The target is GrpE from Candidatus Uhrbacteria, a member of the protein family that helps the chaperone DnaK exchange its nucleotide. The chain used here may be only one domain of the protein.

Target sequence: MDDHQQDEEQLVDDNNSVGSEVDDNEVANVTDQNLDYKDSYLRVVADYDNLKKETVRLRGEYARYAATEMIREFLPVYDNLKKALEHAPTSSDCTKWTEGIGLIVDQCGKVLTAAGVQVIDEVDILFDPSVHEALMREKHDSARTDTVIKIVEPGYRLHDRVLRPAKVIVAE

The binder is a small protein built around two helices, and we change it a little at a time.

Starting binder sequence: SDEERLERFAERMRDQAEELMADVDEMIERLAGDEDGEEFLALVREIRRQLRPLLDFIAEVLRRARRR

Modelled complex:
Amino acid sequence: MDDHQQDEEQLVDDNNSVGSEVDDNEVANVTDQNLDYKDSYLRVVADYDNLKKETVRLRGEYARYAATEMIREFLPVYDNLKKALEHAPTSSDCTKWTEGIGLIVDQCGKVLTAAGVQVIDEVDILFDPSVHEALMREKHDSARTDTVIKIVEPGYRLHDRVLRPAKVIVAE
Amino acid sequence: SDEERLERFAERMRDQAEELMADVDEMIERLAGDEDGEEFLALVREIRRQLRPLLDFIAEVLRRARRR
Repeated sequence: MDDHQQDEEQLVDDNNSVGSEVDDNEVANVTDQNLDYKDSYLRVVADYDNLKKETVRLRGEYARYAATEMIREFLPVYDNLKKALEHAPTSSDCTKWTEGIGLIVDQCGKVLTAAGVQVIDEVDILFDPSVHEALMREKHDSARTDTVIKIVEPGYRLHDRVLRPAKVIVAE
Repeated sequence: SDEERLERFAERMRDQAEELMADVDEMIERLAGDEDGEEFLALVREIRRQLRPLLDFIAEVLRRARRR
């Protein structure tokens, strides 16, 4: 409880004085105490409101962080699913599994797109370190220096945030 | 709200990951010992390895969202 009084201040007001004029001094003292309690009450209410606002803000930050982290943890799974479909055996024993996995890949792609995830997989553009990670440089007869010539691993972004850069090979 | 969108997204991700885990387990069992699919099976095993921590994280997200 913050009472003014401050140090007691006295300022003016100092102190512990006891009024002899009963009505004026006692009314003033009671009024000062009521103002002190009201001021302390208003401060507590303001502090509670600030705590509530901060709690709401932190919950929103957690929700965005958690969604981002689920996407980040899923992206290697998604990439390996697509690689597995490319290497699937052609035997009839695998056809049902391959078709099922293909449907799951398609649904996961739709979920990512609906959440706002965009792939970073364009070639023949200049290397951009904000969205690309160069794994190596290779000579290329027809590409200009610093051009992305191959996507080794696609990148992903959520709106303006890069979740994972694309891993690329850049022309020397 | 952000929290309600997170819960629905987490539920969809959990459902997809659980269905995938079941398919992965079936494929590993079916192809165990088949040398012709060795690279494919290595990728499938890696997918399974990655799914466990993802499912654990999703479960934690859902527990927090349901407590509020």

No binder shown here has been made or tested: the structures are models, and every statement about binding is a prediction.

The site lies mostly on target helices. One stretch runs from Arg59 to His87, with Ala63, Ala66, Ala67, Met70, Phe74, Val77 and Leu81 offering small or greasy surface, and Arg59, Arg64, Glu69 and Glu73 adding charge. A short loop at Ala88 and Pro89 follows, and then a second helical stretch carries Asp93, Cys94, Trp97, Ile101, Ile104, Cys108 and Val111. In the starting model, both binder helices lay hydrophobic side chains along this surface. Polar contacts sit among them, such as binder Asp2 with target Arg64.

At each step we mutate the baseline, meaning the best design so far, and ask whether predicted binding changes. A mutation is carried forward only if the prediction improves.

The first step is Glu3→Pro, near the start of the binder's first helix. Predicted binding is about unchanged, so the baseline stays as it is. Glu3 rests against the target's Arg59, an acid beside a base, while Pro3 has no lasting contact with the target. The likely reading is that this contact contributes little.

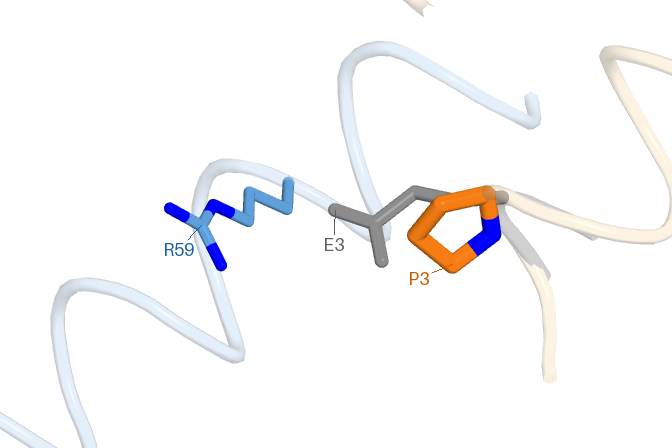
Glu3→Pro beside the target's Arg59, with the old side chain in gray, the new one in orange and the target residue in blue. These views use one predicted model apiece and draw its polar contacts as dashes; the description keeps to bonds found in a majority of the models.

Next, still on the first helix, comes Glu19→Phe. This mutation is predicted to be harmless, no better and no worse than the baseline, which we keep. Glu19 packs against the target's Ile104, and Phe19 only grazes it. A greasy ring might be expected to suit isoleucine, but in the model it finds no better contact there, which may be why nothing is gained.

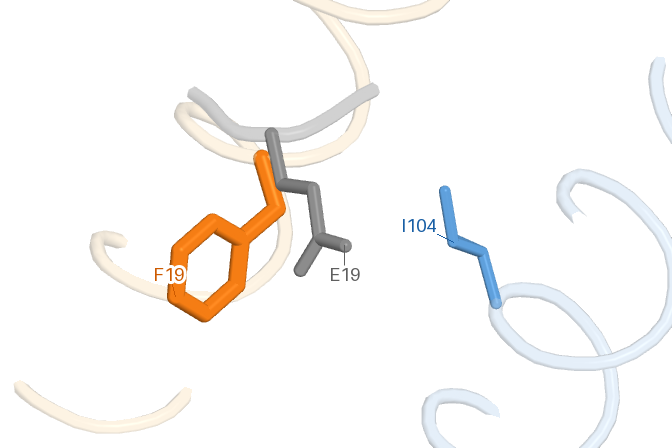
Glu19→Phe, shown with the target's Ile104.

Toward the far end of the first helix we try Arg30→Lys. Predicted binding is again about unchanged, and arginine remains in the baseline. The Arg30 side chain hydrogen-bonds to the backbone of the target's Asp93 and packs against that residue. Lys30 keeps the positive charge but holds no steady contact. That suggests the arginine's hydrogen bond is not critical to the prediction.

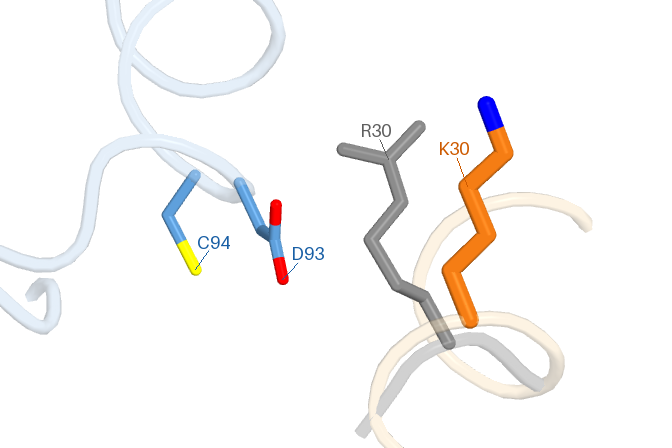
Arg30→Lys, shown with the target's Asp93 and Cys94.

Now we move to the second helix, near its start, with Phe40→Leu. This one is predicted to impair binding, so the baseline keeps its phenylalanine. Phe40 reaches the target's Ala84, Ala88, Pro89 and Trp97, whereas Leu40 holds on to Pro89 alone. Nearby, binder Leu43 also loses its contact with His87. Leucine is smaller and has no aromatic ring, so it probably covers too little of this patch.

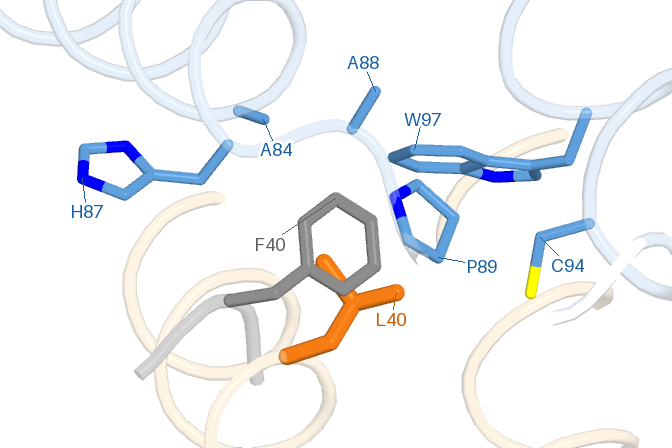
Phe40→Leu, shown with the target's Ala84, His87, Ala88, Pro89, Cys94 and Trp97.

The next step makes two mutations together, Leu54→Lys on the second helix and Arg68→Ile at the chain's end. Predicted binding is reduced, and by a large margin; neither mutation is kept. Leu54 packs between the target's Glu73 and Phe74, while Arg68 barely meets Arg59. After the change, the model places neither new side chain reliably. A charged lysine is a poor match for the greasy side of Leu54's site, which may explain the drop, but the pair was not separated.

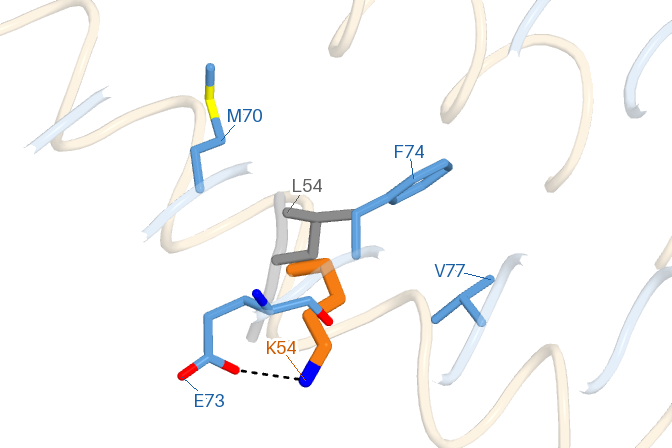
Leu54→Lys, shown with the target's Met70, Glu73, Phe74 and Val77.

Back on the first helix, the mutation is Asp23→Glu. Predicted binding is improved, and Glu23 joins the baseline. Yet the listed contacts are the same before and after: the residue's backbone hydrogen-bonds to the target's Trp97, and the residue packs on Ile101. Glutamate has the same charge and is slightly longer, but the contacts do not explain the gain.

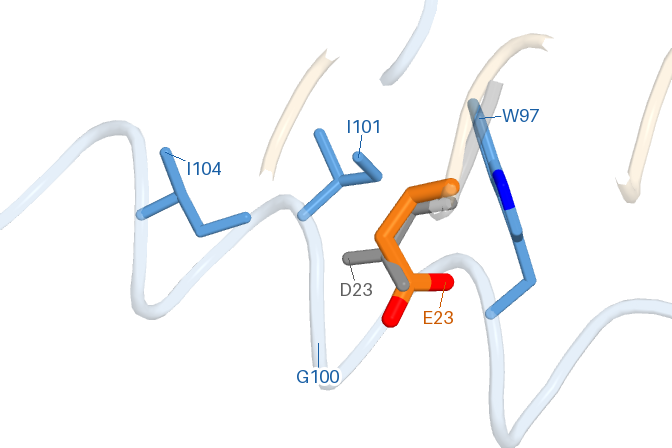
Asp23→Glu, shown with the target's Trp97, Gly100, Ile101 and Ile104.

A few residues further along the same helix, we cut a long side chain short with Met27→Ala. It is predicted to be harmless, and the baseline keeps methionine. Met27 lies on the target's Cys94 and Trp97; Ala27 is too short to hold either contact steadily. The surrounding interface seemingly tolerates the loss.

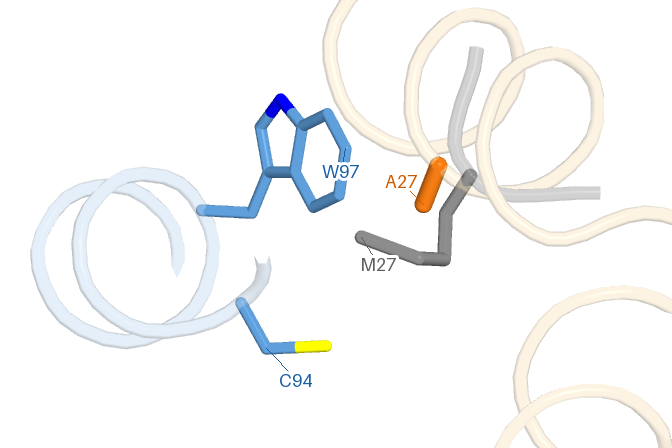
Met27→Ala, shown with the target's Cys94 and Trp97.

At the very end of the binder, we try Arg68→Met. Predicted binding stays about level, so arginine remains. Arg68 has no steady partner in this baseline, and Met68 only brushes the target's Arg59. Swapping charge for grease matters little here, plausibly because the residue sits at the edge of the contact.

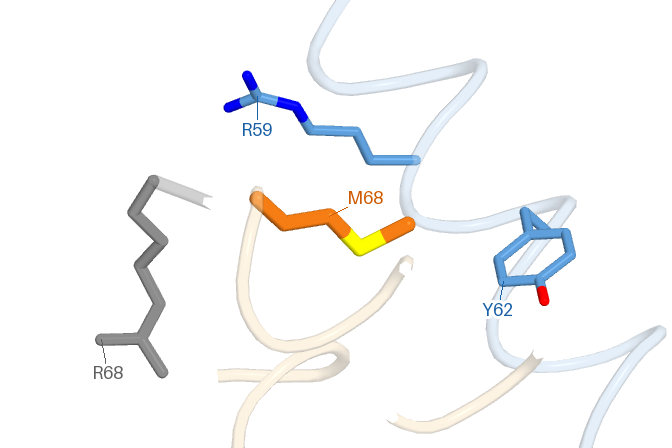
Arg68→Met, with the old binder laid onto the new pose, near the target's Arg59 and Tyr62.

Two mutations on the second helix come next, Phe57→Val and Arg64→Trp. Together they leave predicted binding about unchanged, and neither is carried forward. Phe57 covers the target's Ala66, Glu69 and Met70, while the smaller Val57 touches Glu73 instead. Arg64 meets Tyr62, and the larger Trp64 spreads over Arg59, Tyr62 and Ala63. Perhaps contact gained at one position offsets contact lost at the other, but this step cannot show it.

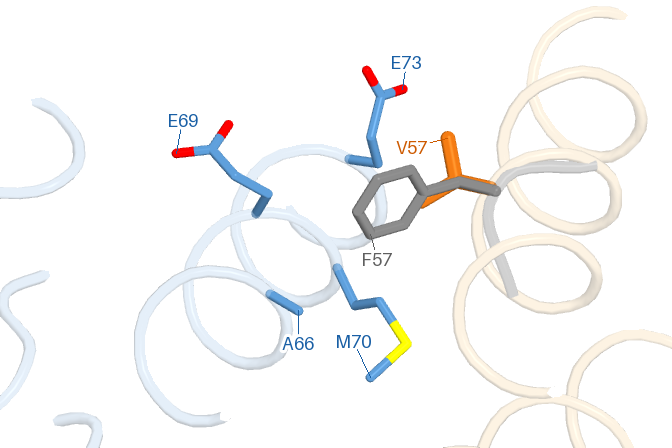
Phe57→Val, shown with the target's Ala66, Glu69, Met70 and Glu73.

Glu46→Gln, on the second helix, removes a negative charge while barely altering size. The mutation is expected neither to help nor to hurt, and glutamate stays. Both side chains only skim the target's Asn80, so there is little contact for the lost charge to affect.

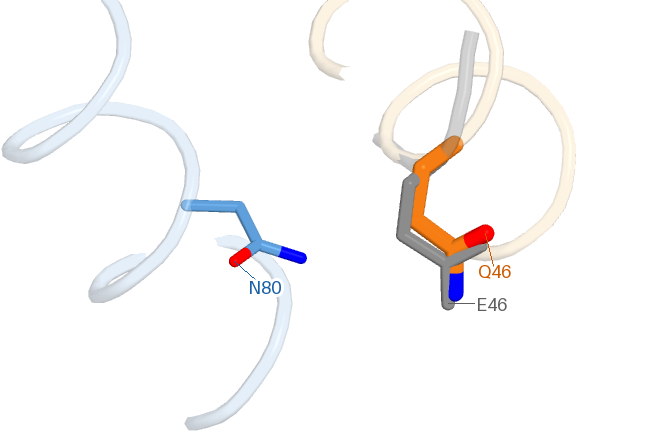
Glu46→Gln, shown with the target's Asn80.

Another pair follows: Gln16→Leu on the first helix and Leu43→Ile on the second. Predicted binding is improved, and both mutations enter the baseline. Gln16 packs on the target's Gln107 and Cys108; Leu16 keeps those and adds Val111. Leu43 packs on Lys83, Ala84 and His87; Ile43 keeps all three and adds Asn80. Binder Leu20 also gains Ile104. Leucine's greasy side chain should suit Val111 better than a polar glutamine, though the gain cannot be assigned to either mutation alone.

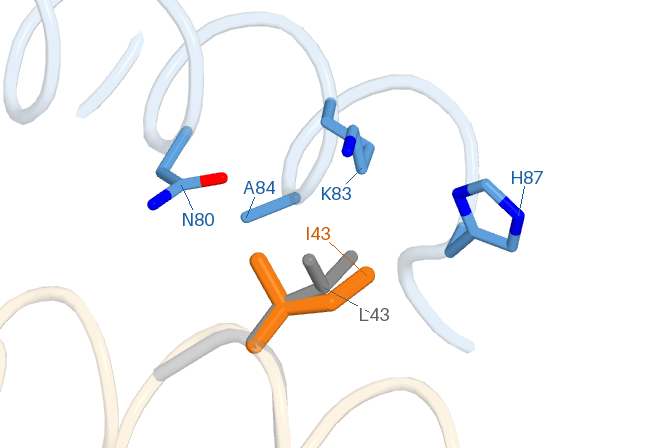
Leu43→Ile, shown with the target's Asn80, Lys83, Ala84 and His87.

With the new baseline in hand, we return to Met27→Ala. Predicted binding is unchanged, more or less, and methionine stays once more. Met27 packs on the target's Cys94 and Trp97, while Ala27 keeps only Trp97. Binder Glu19 also lets go of Ile104. As before, the longer side chain appears dispensable.

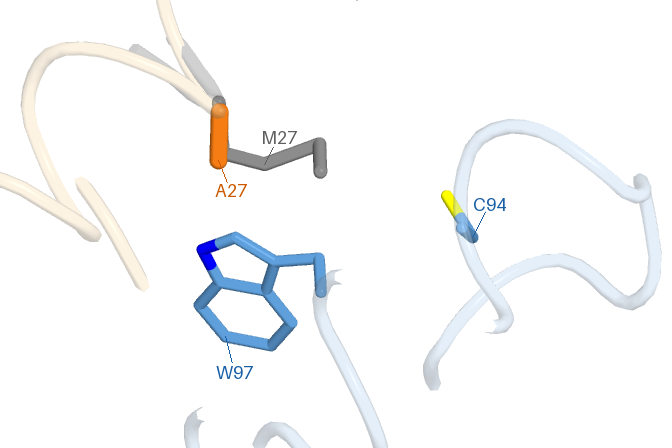
Met27→Ala in the updated baseline, shown with the target's Cys94 and Trp97.

The same position now takes a polar side chain, in Met27→Gln, paired with Arg64→Gln on the second helix. The pair is predicted to be harmless, and the baseline does not move. Gln27 keeps Trp97 but loses Cys94. At position 64, packing against the target's Tyr62 gives way to a hydrogen bond with it. Both sites appear to accept a neutral polar group, at least in combination.

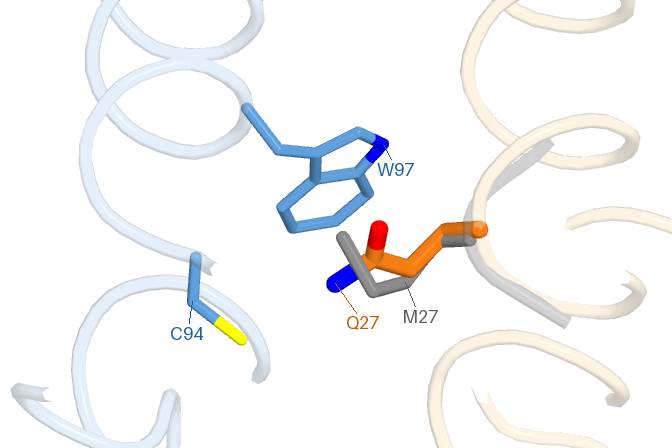
Met27→Gln, shown with the target's Cys94 and Trp97.

On the first helix, two charges are reversed at once: Glu3→Lys and Arg12→Glu. Predicted binding holds about steady, and both original residues stay. Glu3 forms a salt bridge with the target's Arg59; Lys3, carrying the same sign of charge as Arg59, has no steady contact. Residue 12 barely meets Val111 in either form. The result fits the earlier proline at position 3, where losing the Arg59 contact also made little difference.

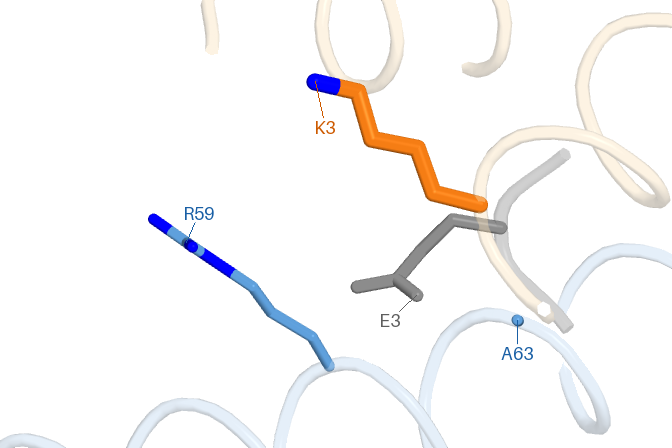
Glu3→Lys, shown with the target's Arg59 and Ala63.

Asp2→Glu, at the start of the first helix, is combined with Val44→Leu on the second. Neither a gain nor a loss is predicted, and the baseline stands. Glu2 retains the salt bridge to the target's Arg64, as its matching charge would allow. Val44 hardly reaches Trp97, while the larger Leu44 packs against it. That extra contact brings no predicted benefit in this pair.

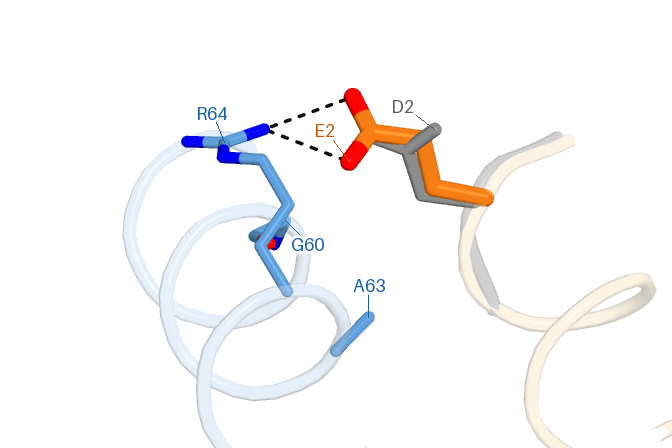
Asp2→Glu, shown with the target's Gly60, Ala63 and Arg64.

The next pair is Asp2→Asn and Leu20→Tyr, both on the first helix. Together they are predicted to be strongly harmful, and the baseline keeps Asp2 and Leu20. Asn2 has no charge, so the salt bridge to the target's Arg64 goes, leaving contact with Gly60. Tyr20 gains contacts: beyond Leu81 and Ile104, it reaches Phe74 and Val77, and its side chain hydrogen-bonds to Ile104's backbone. Elsewhere, Glu19 loses Ile104 and Glu39 loses His87. The bulkier tyrosine may disturb its surroundings, but the contacts don't settle the cause, or which mutation is to blame.

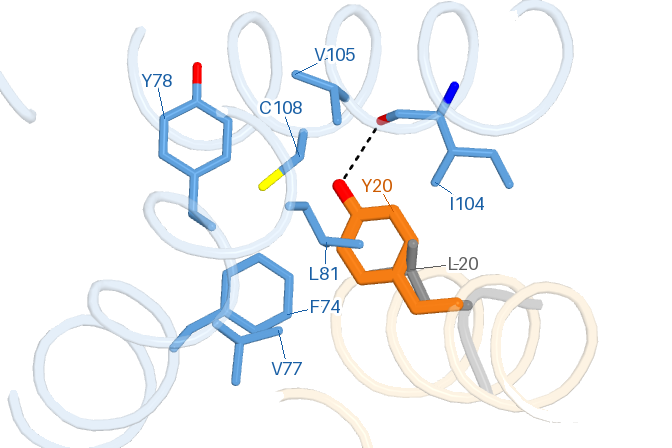
Leu20→Tyr, shown with the target's Phe74, Val77, Tyr78, Leu81, Ile104, Val105 and Cys108.

Last come Ile43→Met on the second helix and Arg67→Tyr near the chain's end. Predicted binding is about unchanged, so neither replaces the baseline residue. Met43 keeps the target's Lys83, Ala84 and His87 but loses Asn80. Residue 67 has no steady target contact before or after. Position 43 seems to accept either hydrophobic shape, with the caution that two mutations were made together.

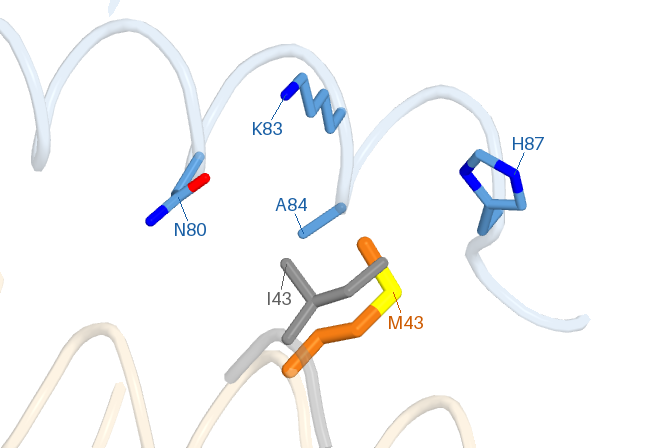
Ile43→Met, shown with the target's Asn80, Lys83, Ala84 and His87.

The baseline left standing is therefore the best design, carrying Gln16→Leu, Asp23→Glu and Leu43→Ile. Its predicted binding is much improved over the starting binder.

Final binder sequence: SDEERLERFAERMRDLAEELMAEVDEMIERLAGDEDGEEFLAIVREIRRQLRPLLDFIAEVLRRARRR

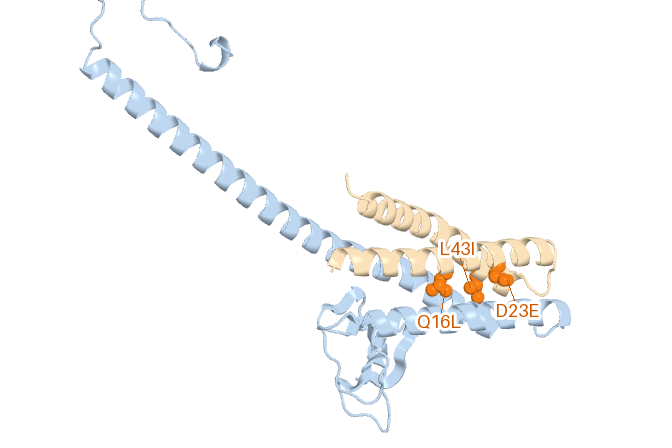
The whole final complex, with the target in pale blue, the binder in pale orange, and the side chains that differ from the start as orange spheres.

So what does this target want from a binder? The predictions favor hydrophobic side chains from both helices, laid along its greasy surface. Position 40 has the clearest lesson: keep the large aromatic phenylalanine over Ala84, Ala88, Pro89 and Trp97, because leucine alone is predicted to hurt. At 54, a hydrophobic leucine beside Phe74 looks preferable to a charged lysine, and at 20, leucine looks safer than tyrosine. Both of those warnings come from paired mutations, so they remain tentative.

Leucine at 16 and isoleucine at 43 are favored as a pair, and methionine at 43 also appears acceptable. Glutamate is favored over aspartate at 23, for reasons the contacts don't reveal. Positions 3, 19, 27 and 30 tolerate the changes tried, even where contacts disappear. At position 2, an acid that keeps the salt bridge to Arg64 is the cautious choice.

Leu6, Phe9, Met13, Ile47, Leu51 and Ile58 also pack on the target in the model, but no mutation tests them, so their importance is only inferred. The predictions advise against shrinking the aromatic at 40, and more tentatively against placing charge at 54 or extra bulk at 20. They also show that adding contacts does not, by itself, improve predicted binding.